Binder substitutions against UPF0225 protein HQ393_02595

The target was UPF0225 protein HQ393_02595.

Target sequence: MPVTSTVKAEPCPCGGAQYQQCCQPYHQGHRVETPEQLMRSRYSAYVLGLEDYLLASWHASTRPSQLDLNEEPKAKWLGLTVHHAESDGDQGVVSFVARYKVGGRAYRLSEHSRFVREEGRWFYVDGEVAES

Starting minibinder: QNPFAMLRQMRKNPDPMAALVMYHQMQARLDELRASPDAGSPAVQREIRDLEYAIREYEEYQRRLRRRRQ

All structures and outcomes here were computational predictions about the interface, not measurements.

The first variant carried M17->Y in the binder's helix 2, where methionine lay against target Y43, Y46, W77, F96 and L109. It was predicted to bind worse than the starting design, which remained the incumbent. The variant could not be placed reliably on the target. Possibly this largely aromatic pocket accommodated a flexible methionine more easily than a rigid ring with a polar tip.

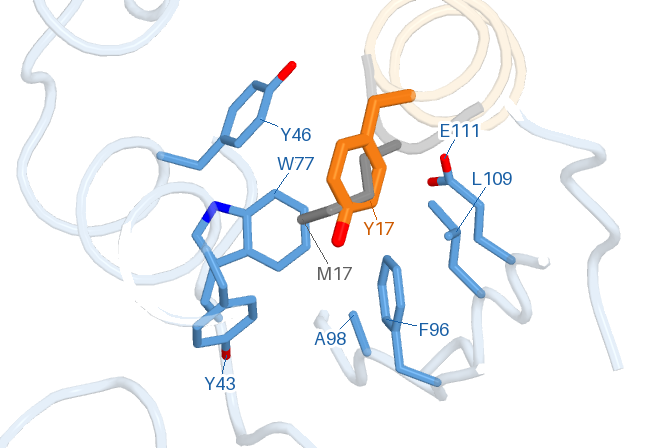
Binder M17->Y, with the old side chain in gray, the new in orange, and target residues including Y46, W77 and F96 in blue. In every panel, a dashed line is a polar contact in that particular model; the text goes by what most predictions agree on, which may be fewer bonds.

N13->T changed a binder loop residue that only grazed target W58 and L67. The substitution was expected to enhance affinity, and the variant became the incumbent. Threonine itself just brushed W58, while binder H24 gained contacts with target P73 and K74, including a backbone hydrogen bond to K74. The benefit may have been indirect, with the branched side chain altering the loop's shape.

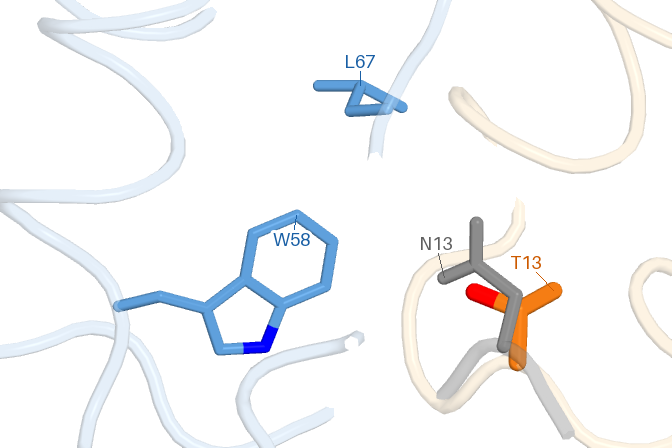
Binder N13->T beside target W58 and L67.

A18->Y enlarged a helix 2 residue that rested on target Y46. This was predicted to diminish binding, so alanine stayed. Tyrosine reached target W58 and L67 as well as Y46, but binder P14 lost contact with target W58 and Y124, and binder D15 stopped packing against Y46. The ring probably made its contacts at the neighboring loop's expense.

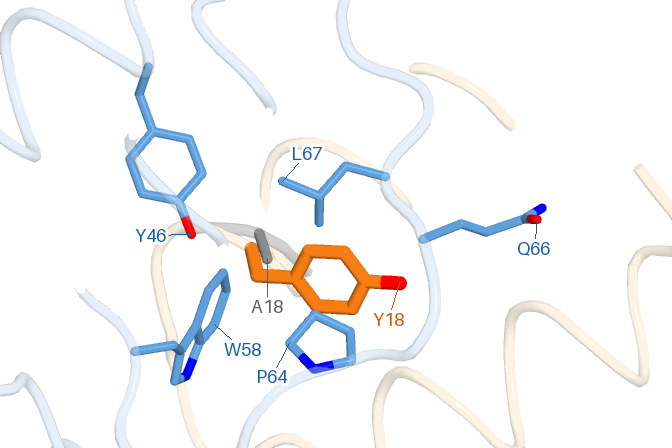
Binder A18->Y near target Y46, W58 and L67.

P16->N replaced the loop proline just before helix 2, which touched target L109, E111, G127, E128 and V129. The variant was predicted to bind better and took over as incumbent. The binder shifted: asparagine settled against target W58 and Y124, and binder D15 replaced P14 as the backbone partner of target G127 while also hydrogen bonding to the backbone of target V129. Removing proline's constraint likely let the loop fit this target strand differently.

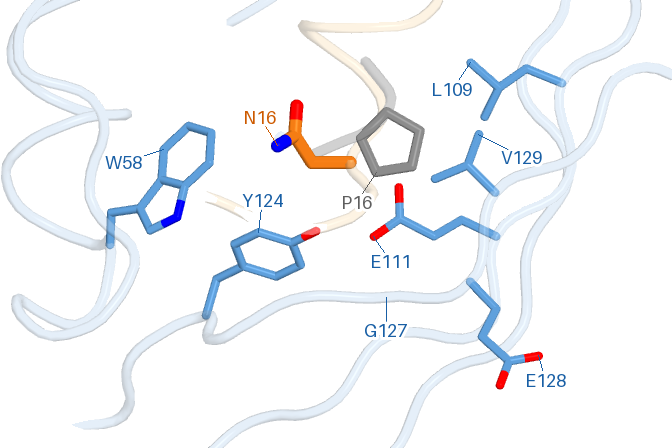
Binder P16->N among target W58, Y124, G127 and V129.

Q9->V and L20->Y came together. In helix 1, Q9 touched target P64 and hydrogen bonded to the backbone of target Q66; in helix 2, L20 met target L109 and V129. The pair was predicted to boost binding, and both were carried forward. Valine sat against target W58 and P64, tyrosine kept leucine's partners, and binder A5 and K12 gained contacts along the target loop spanning T62 to D68. Closer seating of helix 1 or broader coverage by the ring might have helped, but neither substitution was tested alone.

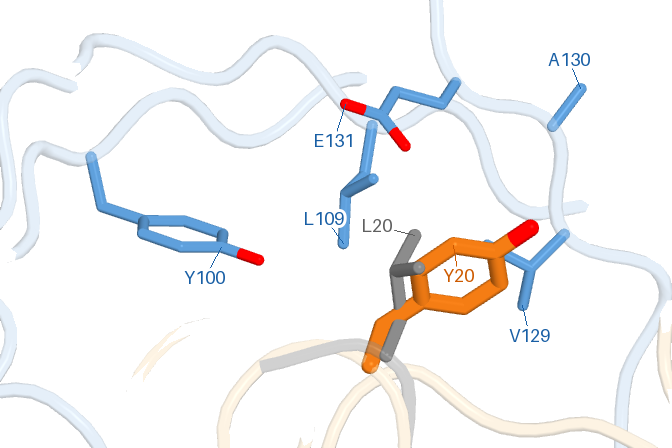
Binder L20->Y with target Y100, L109 and V129.

Another variant combined A5->R and K12->L in helix 1, where alanine touched target D68 and lysine lay along target T62, R63 and P64. These substitutions were expected to reduce affinity greatly and were dropped. The binder adopted a different pose, with neither new residue holding a stable contact. Arginine thus formed no lasting salt bridge with D68, though the loss could not be assigned to either change.

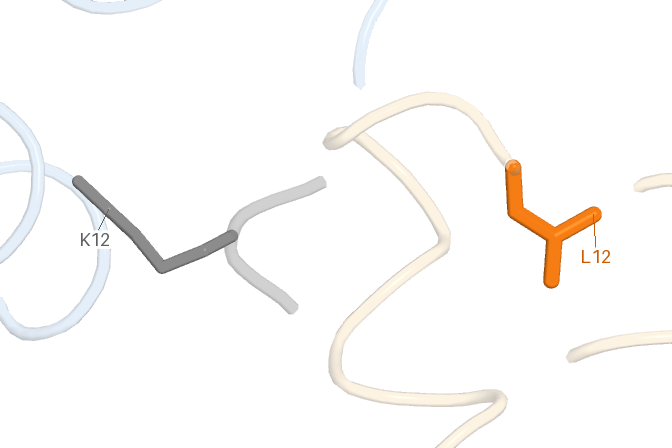
Binder K12->L, with the earlier binder overlaid on the new pose and no target residue near enough to draw.

Q1->S altered the binder's N-terminal residue, which only skimmed target E71. Predicted affinity was essentially unchanged, and the incumbent kept glutamine. Serine made only glancing contact with target D68, E71 and E72, suggesting that this position contributed little with either side chain.

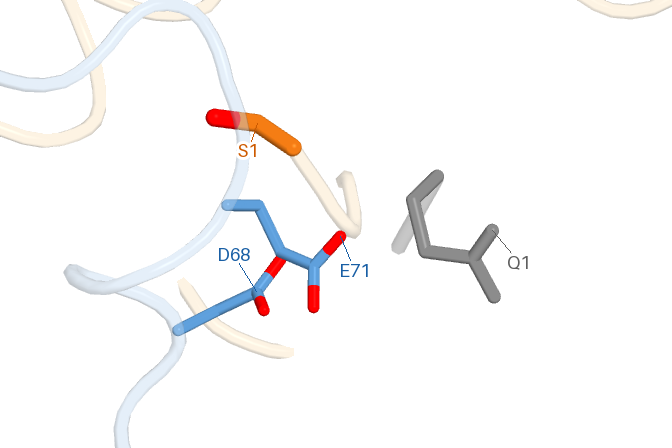
Binder Q1->S near target D68 and E71, with the earlier binder overlaid on the new pose.

N16->P put proline back in the binder loop, where asparagine leaned on target W58 and Y124. The variant was predicted to bind far worse than the incumbent. The pose shifted, proline returned to target E111 and G127 through V129, and binder A5, V9 and K12 each lost contact with part of the target. This supported the idea that position 16 influenced how both the loop and helix 1 sat.

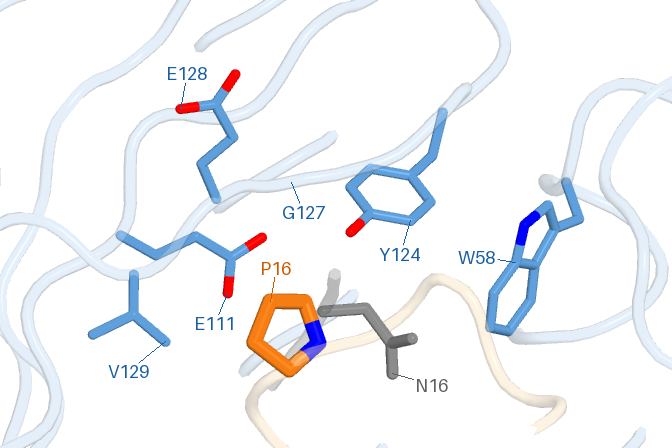
Binder N16->P with target W58, E111, Y124 and V129.

M22->F changed a helix 2 methionine that lay against target D68 and L69. It was expected to reduce affinity and was not kept. Phenylalanine found no consistent partner, and helix 1 contacts were rearranged. A rigid ring may have been less able than methionine to follow this target loop.

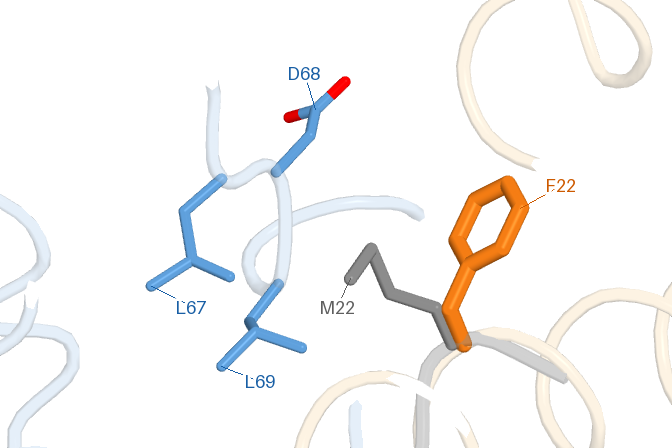
Binder M22->F beside target L67, D68 and L69.

V21->E introduced a charge into helix 2, where valine nestled against target L69, W77 and Y100. This was predicted to diminish binding sharply, and valine stayed. No dependable pose emerged, so the new contacts were unknown. The likely cost was stripping water from a carboxylate to fit it into a hydrophobic patch.

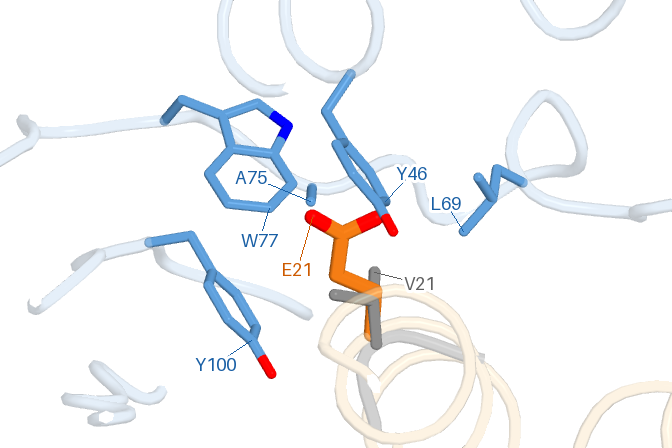
Binder V21->E, overlaid on the earlier design's pose, with target L69, W77 and Y100.

D15->A shortened a binder loop residue that touched target E128 and V129 and hydrogen bonded to the backbones of G127 and V129. The variant was predicted to bind worse and was set aside. Alanine retained only packing with V129, and binder T13 lost its hydrogen bonds to target W58 and T62. Aspartate's polar contacts probably helped hold the whole loop in place.

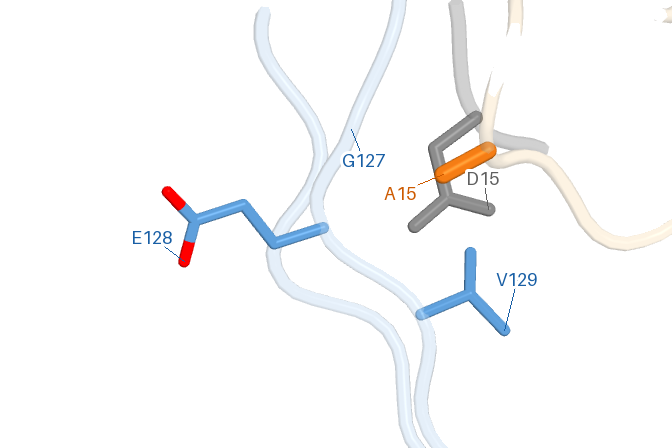
Binder D15->A alongside target G127, E128 and V129.

N16->P and A18->Y were then combined at the junction of the loop and helix 2. Asparagine touched target W58 and Y124, while alanine touched target W58 and Y46, hydrogen bonding to the latter through its backbone. Together they were expected to reduce affinity substantially, and the incumbent stood. Proline again moved to target E111 and G127 through V129; tyrosine met target Y46, L67 and L69 and hydrogen bonded to the D68 backbone. Binder A5 and K12 lost contacts, as with proline alone, so the ring apparently could not compensate.

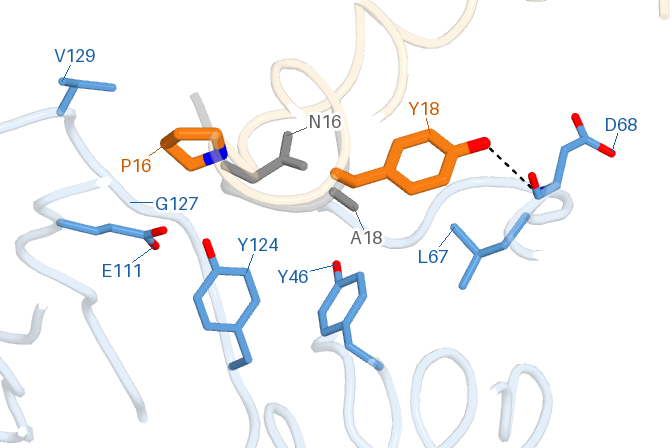
Binder N16->P and A18->Y with target Y46, L67, E111 and V129.

K12->E in helix 1 was paired with M22->Q in helix 2. Lysine contacted target T62, R63 and P64, and methionine contacted target D68 and L69. This variant was predicted to bind much worse and was discarded. The binder sat differently, and neither replacement engaged the target steadily. The charge reversal, the added polarity at position 22, or both could have been responsible.

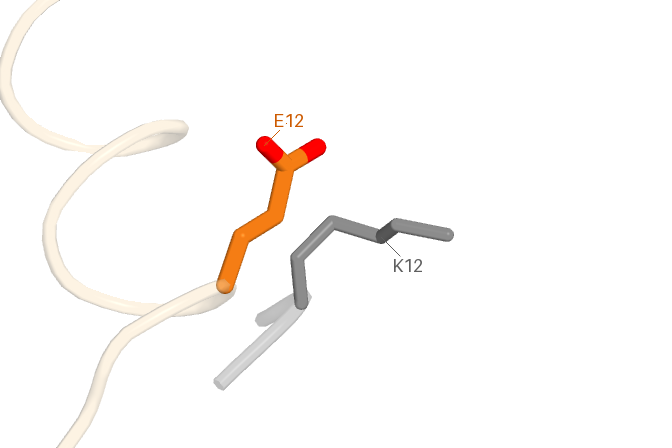
Binder K12->E, with the earlier binder superimposed on the new pose and no target residue within drawing range.

H24->M replaced a helix 2 histidine that lay against target Y100 and Y107 and hydrogen bonded to Y100. The substitution was predicted to diminish binding strongly, so histidine remained. Methionine touched both tyrosines but lacked the hydrogen bond, suggesting that this site favored a polar ring over hydrophobic contact alone.

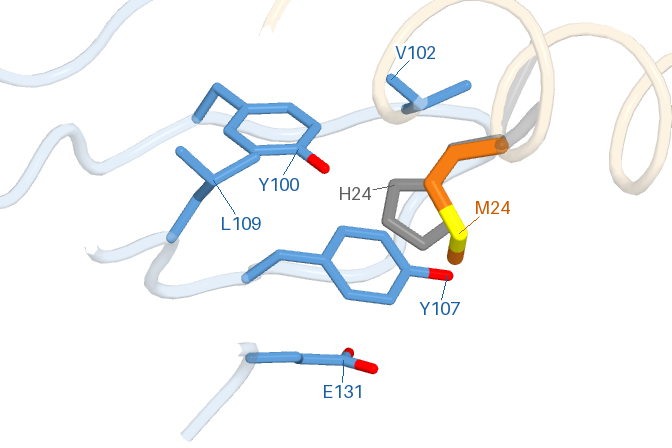
Binder H24->M near target Y100, V102 and Y107.

V21->A trimmed the helix 2 valine that met target L69, W77 and Y100. It was expected to reduce affinity by a wide margin and was not adopted. Alanine reached only W77, and binder A5, K12 and T13 also lost contacts. Taken with the glutamate variant, this implied that the site needed enough bulk as well as nonpolar character.

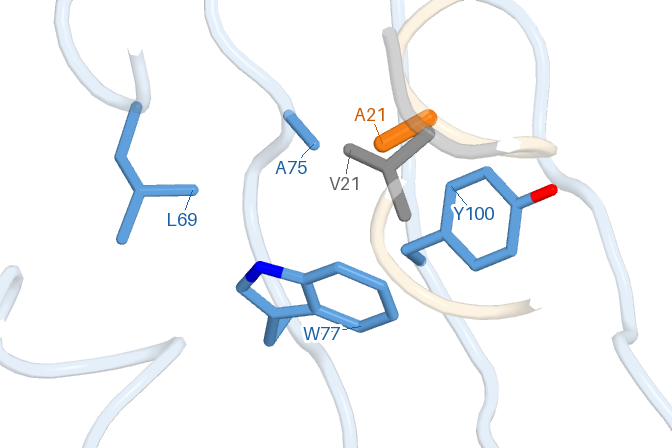
Binder V21->A with target L69, A75, W77 and Y100.

M17->G removed the helix 2 side chain that, in the incumbent, sat among target Y46, W77, F96, A98 and L109. The variant was predicted to bind far worse, and methionine was retained. Only the backbone hydrogen bond to target E111 survived at this position, and binder T13 lost contacts too. Glycine presumably left the pocket empty and may have loosened the start of the helix.

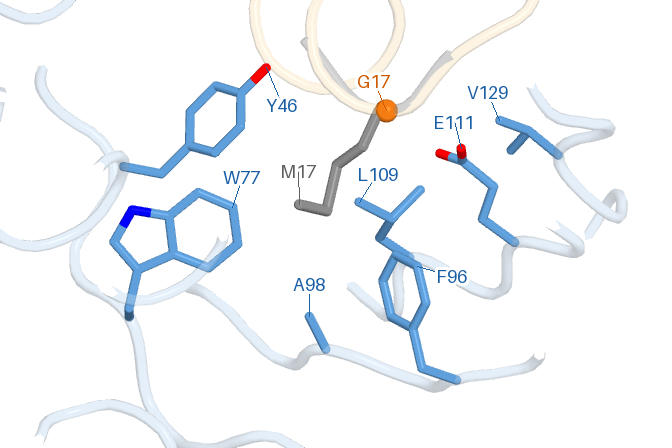
Binder M17->G among target Y46, W77, F96, L109 and E111.

The best design overall carried Q9->V, N13->T, P16->N and L20->Y. It was predicted to bind far better than the starting design, with a confidently modelled interface.

Final sequence: QNPFAMLRVMRKTPDNMAAYVMYHQMQARLDELRASPDAGSPAVQREIRDLEYAIREYEEYQRRLRRRRQ

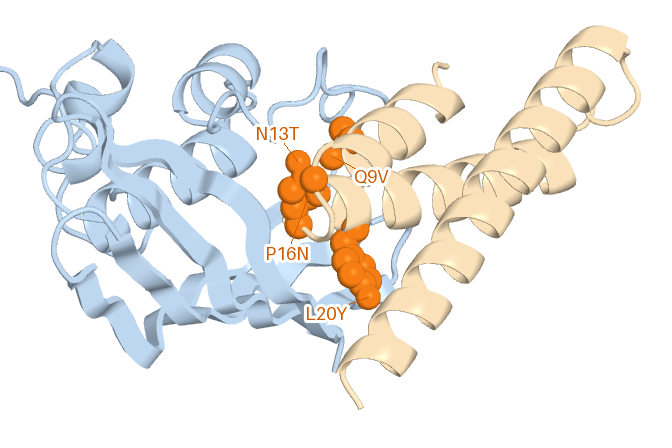
The whole final complex, with the target in pale blue, the binder in pale orange and side chains that differ from the start as orange spheres.

The predictions favored an interface built around closely fitted side chains on the binder's helix 2. These were flexible, nonpolar M17 in the aromatic pocket, small A18 against target Y46, branched V21 on target L69, W77 and Y100, pliable M22 beside target D68 and L69, and H24 hydrogen bonding to target Y100. In the preceding binder loop, they favored threonine at 13, a hydrogen-bonding aspartate at 15 and asparagine at 16, together spanning target W58 and the strand from Y124 to V129. Binder V9 and Y20 were supported only as a pair, and the case for keeping A5 and K12 rested on double substitutions.

The binder changes to avoid, by these predictions, were proline at 16, large aromatic rings at 17, 18 or 22, a loss of bulk at 17 or 21, a negative charge at 21, and nonpolar replacements at 15 or 24.